A protein surface that mixes greasy side chains with closely spaced charges poses an awkward problem: a partner must cover the nonpolar parts without stranding a charge away from water. Here that surface belongs to a DUF2000 domain-containing protein from Actinomycetes, and the partner is an antibody Fv. Every structure below is a model, and every gain, loss or lack of change is estimated by computation, not measured.

Target: MQTKVALVLREDLPTAHAANTSAVLALSLGGRIGDSVGRDGEDASGGVHPGLNTHPIPVLTASAQELHLLLERARTTEGVQFVSLTETARRARDYEDYLTDLKATGAEELEYLGVIVHGPRSSVSRLTRRFSLL

Starting antibody: VH: EVQLLESGGGLVQPGGSLRLTCATSGFDISPTTMSWVRQAPGKGLEWVSSYSGGNDSTYYADSVKGRFTISRDNSKSTLSLHMNSLRAEDSALYFCAKSLEGLLFPMGFDSWGQGTLVTVSS VL: DIQMTQSPSTLSASVGDRVTITCRASQSISYSLAWYQQKPGKAPKLLIYTADTLESGVPSRFSGSGSGTEFTLTISSLQPDDFATYYCQHYTSYPYTFGQGTKVEIK

Backbone model:
């Protein structure tokens, strides 16, 4: 019924990387969950403002190991969707190189930059309650 | 083959102006982040300015902010640097550089021109 | 602004030597580091990006390592073509900055 979004970033990212990772993850999730955007608005001068995302998105931090654990739990949590971003994507020259390099990288070798999760409020809260705000 | 060719350098007095031009070929300049990097004689490399390919944003080193303007003409595949209020410390070899475009961020300069020399002296 | 500090400033070595150059960032840049080679009178040449990925056409004797604030460029067996000045550079955010350079000279 009620759903929640939470964004979890690796704790040691430079500011520019944290911002980019957040944008990439949010855009990717938005394409998957649908209906996340509200109605267009109008300002007092009659200007139209395209609708915004309607989910609050707390931005949390976690260690690299904690991000691995979060993904393991999310994969086995009913009703939860997720998107992850890895250093494999950041290093890639284009999307096809990303896919090739990802295929050559074992799960234990992945370095996560962040994870965004969406699902039932109780499930998302349980998955993310241990992490601190950025 | 990616090629970058700078021109427009020369001798100018303090307070003067110059316009540098970088002619490019062998790649699409439109989505590409382009930069100017300078090197004073016998010194190291210093980033000067960038023109972002994605959103036409411009960025400047503090030492040149307000005096230099970077611009791009996609139809001619050229990058320009308008330099005003020139100072002795602006004397350098000026390189045009092309960013290696990554999936998420530009990742350094994978192509460089040979540079054009700017000398500011009274 | 992120400052990049290289050491040593100058390095004397012989052909066949293993050469190591270090680069330190004043704050974390994760893996967003490039290494360049520059010979006198020439433009810089990209050797390594993302701290440890060789650019196409760069000999395998070059390698990079590190993350966060400390990075290393290694030449496993120095060749005559490798006498040059080497620069590290971060590309995490603007302004981009370079290390002051390391000149590798023949002993």
């Amino acid at each position: 019924m009620q759903t929640k979004v939470a964004l979890v970033l690796r704790e040691d990212l430079p500011t520019a990387h944290a911002a980019n990772t957040s944008a990439v993850l949010a855009l990717s999730l938005g394409g998957r969950i649908g209906d996340s955007v509200g109605r267009d608005g109008e300002d007092a001068s009659g200007g139209v403002h395209p609708g915004l995302n309607t989910h609050p998105i707390p931005v949390l931090t976690a260690s690299a190991q904690e991000l691995h654990l979060l993904l393991e739990r999310a994969r086995t949590t009913e009703g939860v969707q997720f998107v992850s971003l890895t250093e494999t994507a950041r290093r890639a020259r284009d999307y096809e190189d990303y896919l090739t390099d990802l295929k050559a990288t074992g799960a234990e070798e992945l370095e996560y930059l962040g994870v965004i999760v969406h699902g039932p409020r109780s499930s998302v809260s349980r998955l993310t309650r241990r992490f601190s705000l950025l | 083959e990616v090629q970058l060719l700078e021109s427009g350098g020369g001798l100018v007095q303090p307070g003067g102006s110059l316009r540098l031009t970088c002619a490019t070929s062998g790649f699409d300049i439109s989505p590409t982040t382009m930069s100017w990097v300078r090197q004073a004689p016998g010194k190291g490399l210093e980033w000067v300015s960038s023109y972002s390919g994605g959103n036409d944003s411009t960025y400047y080193a503090d030492s040149v902010k307000g005096r230099f303007t970077i611009s791009r003409d996609n139809s001619k595949s050229t990058l320009s640097l308008h330099m005003n209020s020139l100072r002795a410390e602006d004397s350098a070899l000026y390189f045009c550089a092309k960013s290696l475009e990554g999936l998420l961020f530009p990742m350094g300069f994978d192509s460089w021109g040979q540079g054009t020399l700017v000398t500011v002296s009274s | 602004d992120i400052q990049m500090t290289q050491s040593p400033s100058t390095l004397s070595a012989s052909v066949g030597d293993r050469v190591t150059i270090t680069c330190r960032a004043s704050q974390s840049i994760s893996y967003s580091l490039a290494w360049y080679q520059q010979k006198p009178g020439k433009a810089p040449k990209l050797l390594i990006y993302t701290a440890d990925t060789l650019e196409s056409g760069v000999p395998s004797r070059f390698s990079g390592s590190g993350s966060g604030t400390e990075f290393t460029l290694t030449i496993s067996s120095l060749q005559p073509d490798d006498f040059a000045t080497y620069y590290c550079q971060h590309y995490t955010s603007y302004p981009y900055t370079f290390g002051q350079g390391t000149k590798v000279e023949i002993k």

Antibody residues are marked HC (heavy chain) or LC (light chain) and numbered sequentially along each chain; unmarked residues belong to the target. Each variant is compared with its parent, the best design up to that point.

We begin in CDR-H3 with HC L104R. The original leucine lies against Val24, Leu85, Ala89 and Arg90. The change is predicted to diminish binding sharply. No reliable pose emerges, but a likely explanation is that arginine brings a charge into a largely nonpolar patch, beside another arginine.

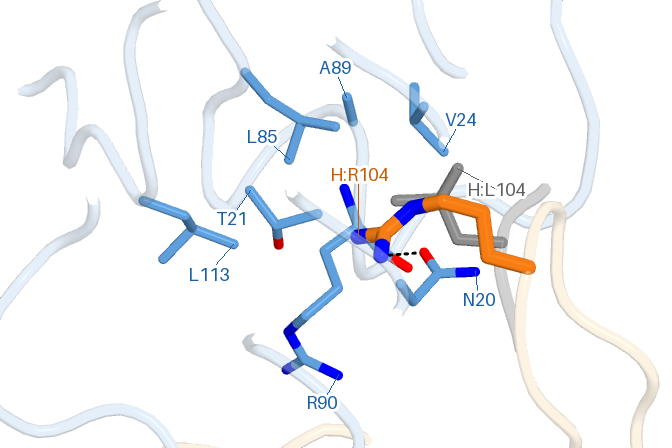
HC L104R near Val24, Leu85, Ala89 and Arg90, with the old side chain gray, the new one orange and target residues blue. Each close-up shows one of several predicted models, with close polar atoms joined by dashes; a bond that most other predictions lack is treated as absent in the text.

Next door, HC Leu103 nestles against Ala89, Ala92, Tyr95 and Tyr98, and its backbone hydrogen-bonds to that of Ala92. With HC L103F, computed binding goes down steeply. The complex cannot be modelled with confidence; perhaps the rigid ring is too bulky for this space.

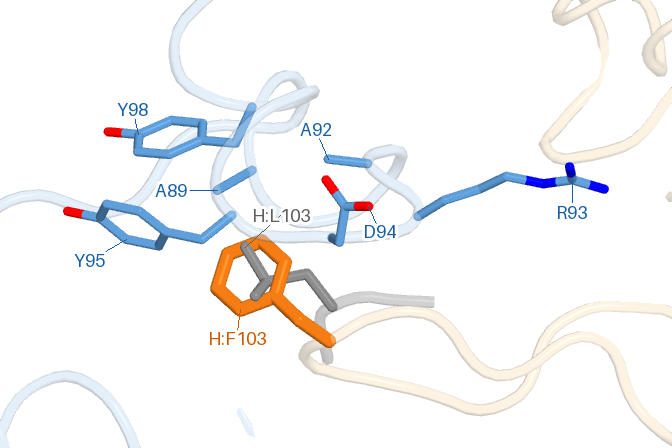
HC L103F among Ala89, Ala92, Tyr95 and Tyr98.

HC L103V puts a smaller side chain against the same alanines and tyrosines. It comes out behind in the prediction, though less severely, and its pose is also uncertain. Valine may fall short of the tyrosines, which suggests that shape matters here as well as hydrophobicity.

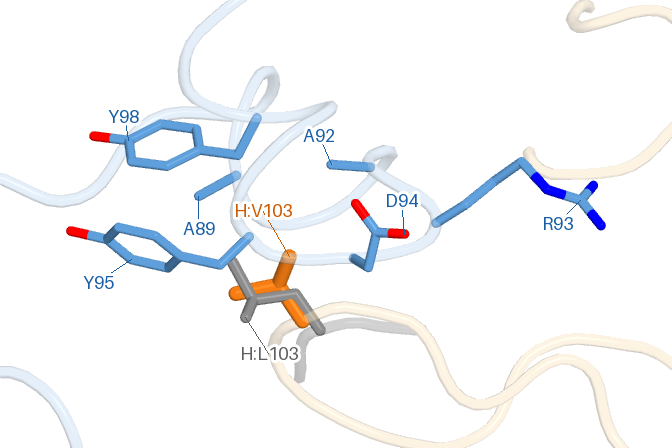
HC L103V with Ala89, Ala92, Tyr95 and Tyr98.

HC L100Q replaces a leucine that rests on Arg93. This change is predicted to be harmless but no help, so the parent stays. Glutamine only grazes Arg93, while HC Leu103 gains a backbone hydrogen bond to that residue. Either the lost packing matters little or the new bond offsets it.

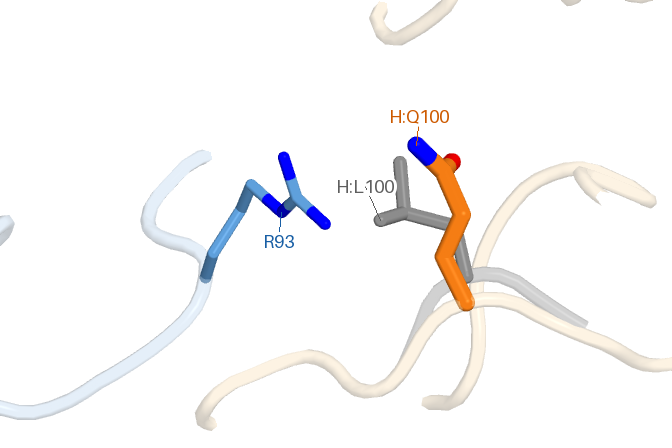
HC L100Q beside Arg93.

In CDR-L1, LC Y31I removes a tyrosine that contacts Glu87 and Arg91 and hydrogen-bonds to Glu111. Computed binding stays about level, and the change is not kept. Isoleucine loses Glu111 but retains the other contacts. Meanwhile LC Thr50 gains a backbone hydrogen bond with Arg91, and HC Phe105 trades Ala16 for Arg90, adjustments that may compensate.

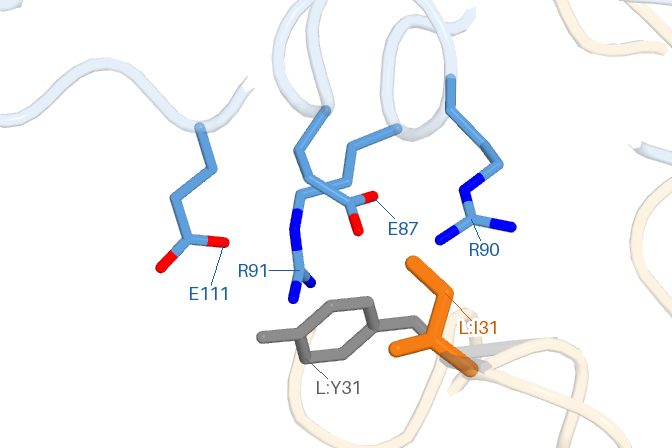
LC Y31I near Glu87, Arg91 and Glu111.

LC S32D alters a serine that hydrogen-bonds to His17. It is predicted to boost binding, and this variant becomes the parent. Aspartate preserves the bond and adds a salt bridge to Arg90, the probable source of the gain. New hydrogen bonds also join LC Ser30 to Glu87 and the HC Leu103 backbone to Arg93, while HC Phe105 leaves Ala16, His17 and Asn20.

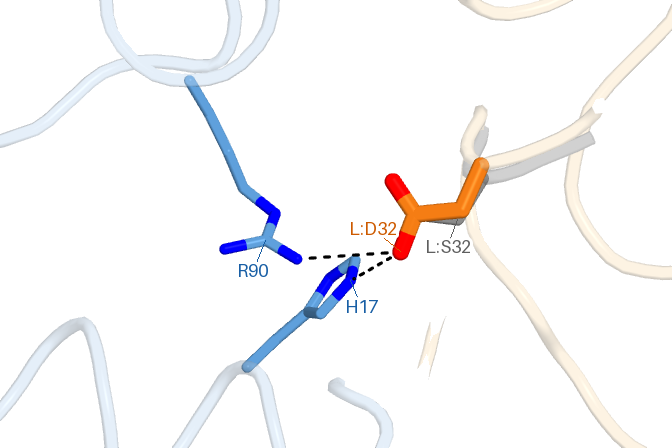
LC S32D with His17 and Arg90.

HC M107F exchanges a methionine that, in this parent, leans on Arg93. Computed binding goes up, and the change is kept. The ring spreads across Arg91, Ala92 and Arg93. Arginine offers a hydrocarbon stalk and a flat charged head, both good partners for an aromatic ring, and this broader contact apparently outweighs a lost salt bridge between LC Glu55 and Arg93.

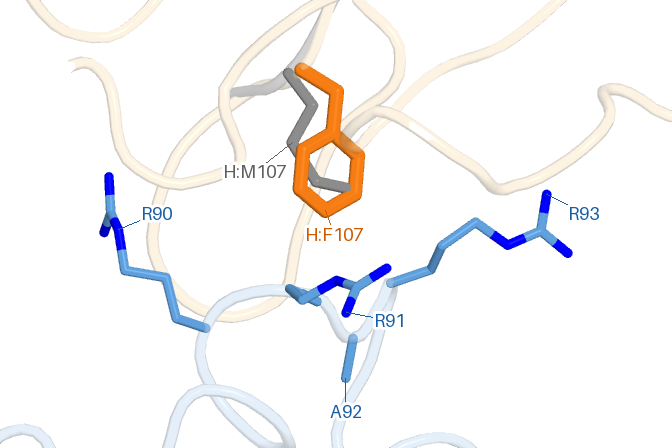
HC M107F alongside Arg91, Ala92 and Arg93.

LC S30G strips away a side chain that touches Pro14 and hydrogen-bonds to Glu87. The variant comes out ahead in the prediction and is carried forward. Glycine merely brushes Pro14 and His17, so contacts do not explain the gain; added backbone freedom is one possibility.

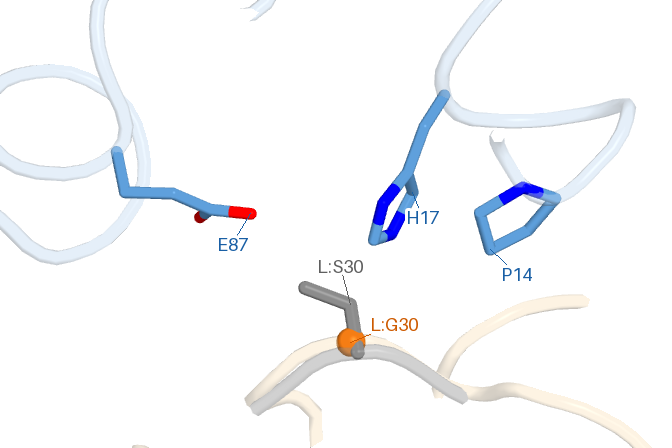
LC S30G near Pro14, His17 and Glu87.

HC G102R and HC F105Q are made together. The glycine skims Ala92 and Arg93, and the phenylalanine now lies against Arg90. The pair is predicted to be very harmful. Both new residues hydrogen-bond to Arg90, and HC Gln105 reaches Asn20, but HC Arg102 brings its positive charge close to that of Arg90. HC Leu103, HC Leu104 and HC Phe107 lose touch with Tyr98, Ala89 and Ala92, respectively. Repulsion and loosened packing are plausible causes, though neither change can be blamed alone.

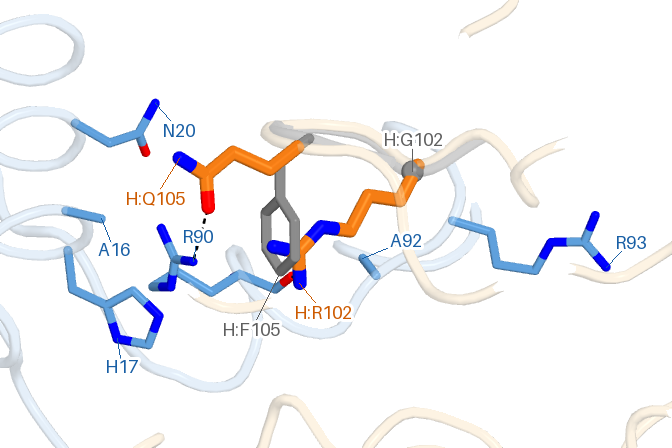
HC G102R and HC F105Q around Asn20, Arg90, Ala92 and Arg93.

Another variant combines LC I29T, at an isoleucine in slight contact with Pro14 and His17, with LC D32L, at the aspartate bonded to His17 and Arg90. It falls far behind in the prediction and yields no trustworthy pose. Leucine can make neither of the aspartate's polar bonds, a likely cost, but the threonine could also unsettle the loop.

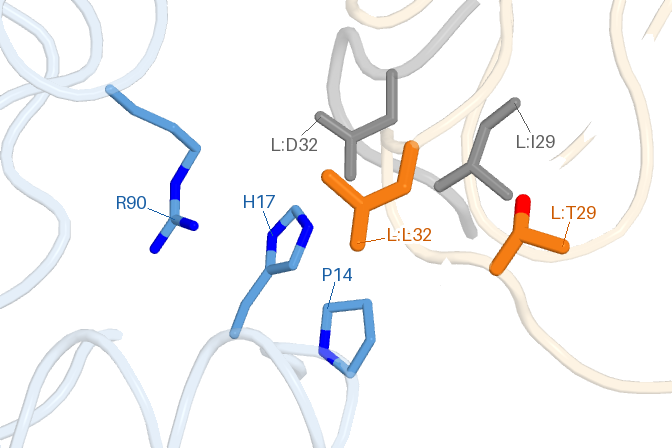
LC I29T and LC D32L near Pro14, His17 and Arg90.

LC T53K and LC T92V replace threonines on different loops, the former hardly touching Arg91 and the latter resting on Pro14. Together they are predicted to be helpful, and both enter the parent. The lysine hydrogen-bonds to the Arg91 backbone and forms a salt bridge with Asp101, while the valine only grazes Pro14 and Ala16. The lysine looks the likelier contributor, although it is not tested separately.

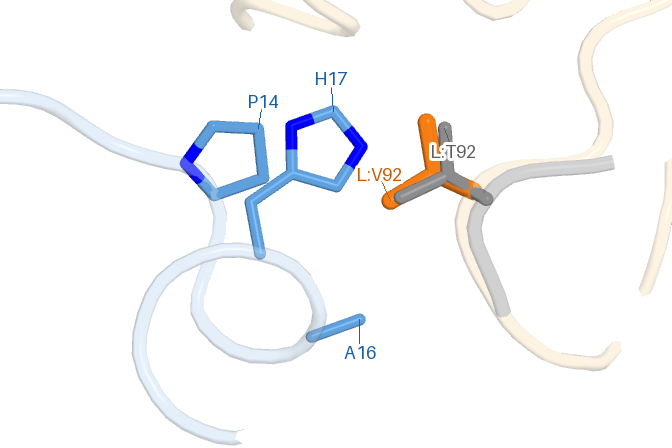
LC T92V with Pro14, Ala16 and His17.

The next variant carries HC L103N, HC L104M and LC S93M. HC Leu103 currently contacts Ala92, Asp94, Tyr95 and Tyr98; HC Leu104 fills its original patch; and LC Ser93 just reaches Ala16. Computed binding goes down. Asparagine keeps the backbone bonds to Ala92 and Arg93 but packs only against Asp94. HC Met104 retains the leucine's partners, LC Met93 finds no lasting contact, and LC Val92 picks up His17. Lost packing on the tyrosines is a reasonable suspect, though the changes cannot be separated.

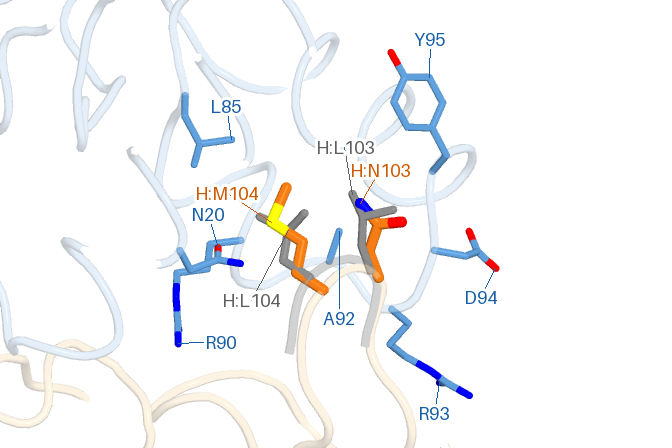
HC L103N and HC L104M near Leu85, Arg90, Ala92, Asp94 and Tyr95.

HC E101T, HC F105G and LC D52G also come as a group. The glutamate and phenylalanine make only glancing contact, with Arg93 and Arg90 respectively, whereas the aspartate forms a salt bridge with Arg91. The combination is predicted to boost binding and is adopted whole. None of the new residues touches the target appreciably, but LC Lys53 gains a salt bridge to Asp97 and LC Val92 settles against His17. Removing the neighboring aspartate may free the lysine to reach the target, though no single change can take the credit.

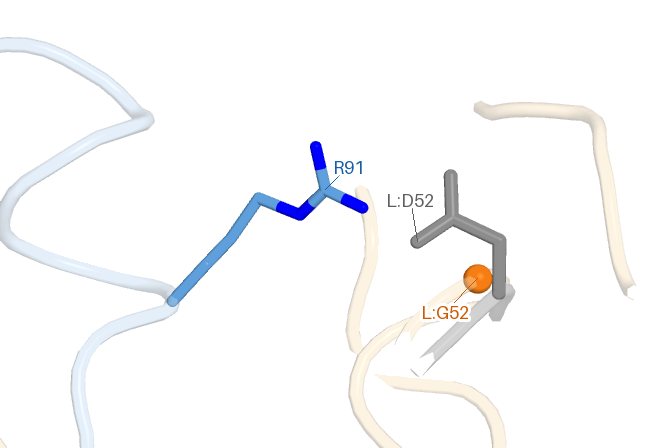
LC D52G beside Arg91.

LC Y31V returns to the tyrosine that contacts Glu87, Arg91 and Glu111. It is predicted to diminish binding and is not kept. Valine holds Glu87 and Arg91 but loses Glu111, while LC Asp32 adds packing on His17. Isoleucine lost Glu111 without a predicted penalty, so the missing hydrogen bond is unlikely to be the whole explanation. Valine's smaller size or the different parent may matter.

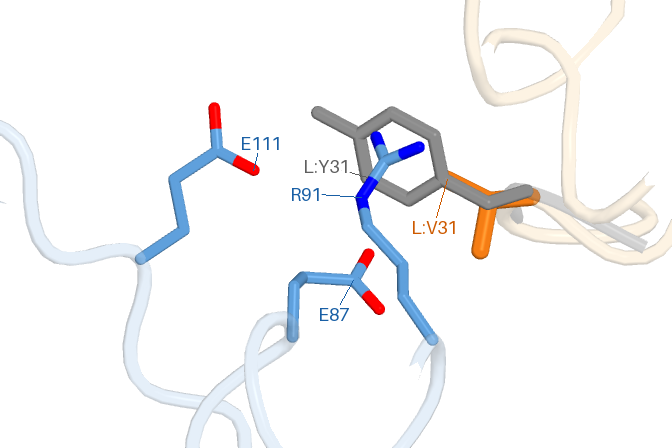
LC Y31V near Glu87, Arg91 and Glu111.

The best design therefore carries HC E101T, F105G and M107F with LC S30G, S32D, D52G, T53K and T92V. It comes out far ahead of the starting antibody in the prediction, with a confidently modelled interface.

Final antibody: VH: EVQLLESGGGLVQPGGSLRLTCATSGFDISPTTMSWVRQAPGKGLEWVSSYSGGNDSTYYADSVKGRFTISRDNSKSTLSLHMNSLRAEDSALYFCAKSLTGLLGPFGFDSWGQGTLVTVSS VL: DIQMTQSPSTLSASVGDRVTITCRASQSIGYDLAWYQQKPGKAPKLLIYTAGKLESGVPSRFSGSGSGTEFTLTISSLQPDDFATYYCQHYVSYPYTFGQGTKVEIK

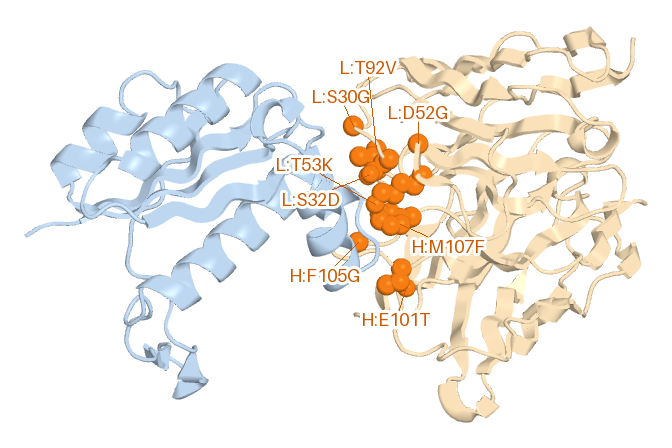
The whole final complex, with the target pale blue, the antibody pale orange and side chains that differ from the start as orange spheres.

For this target, the predictions favor a leucine-shaped side chain at HC 103, against Tyr95 and Tyr98, with its backbone bonded to Ala92 and Arg93. They favor a nonpolar residue at HC 104, against Leu85 and Ala89, and an aromatic ring at HC 107, across Arg91 to Arg93. Around this core, the preferred design places aspartate at LC 32 for His17 and Arg90, and lysine at LC 53 for Asp97 and Asp101. Tyrosine at LC 31 reaches Glu111, although isoleucine is tolerated in the starting design, and valine at LC 92 covers Pro14 and His17. Glycine suits LC 30 and is accommodated at HC 105 and LC 52. The predictions argue against resizing HC Leu103, shrinking LC Tyr31 to valine, giving up the aspartate at LC 32, or crowding Arg90 with another positive charge.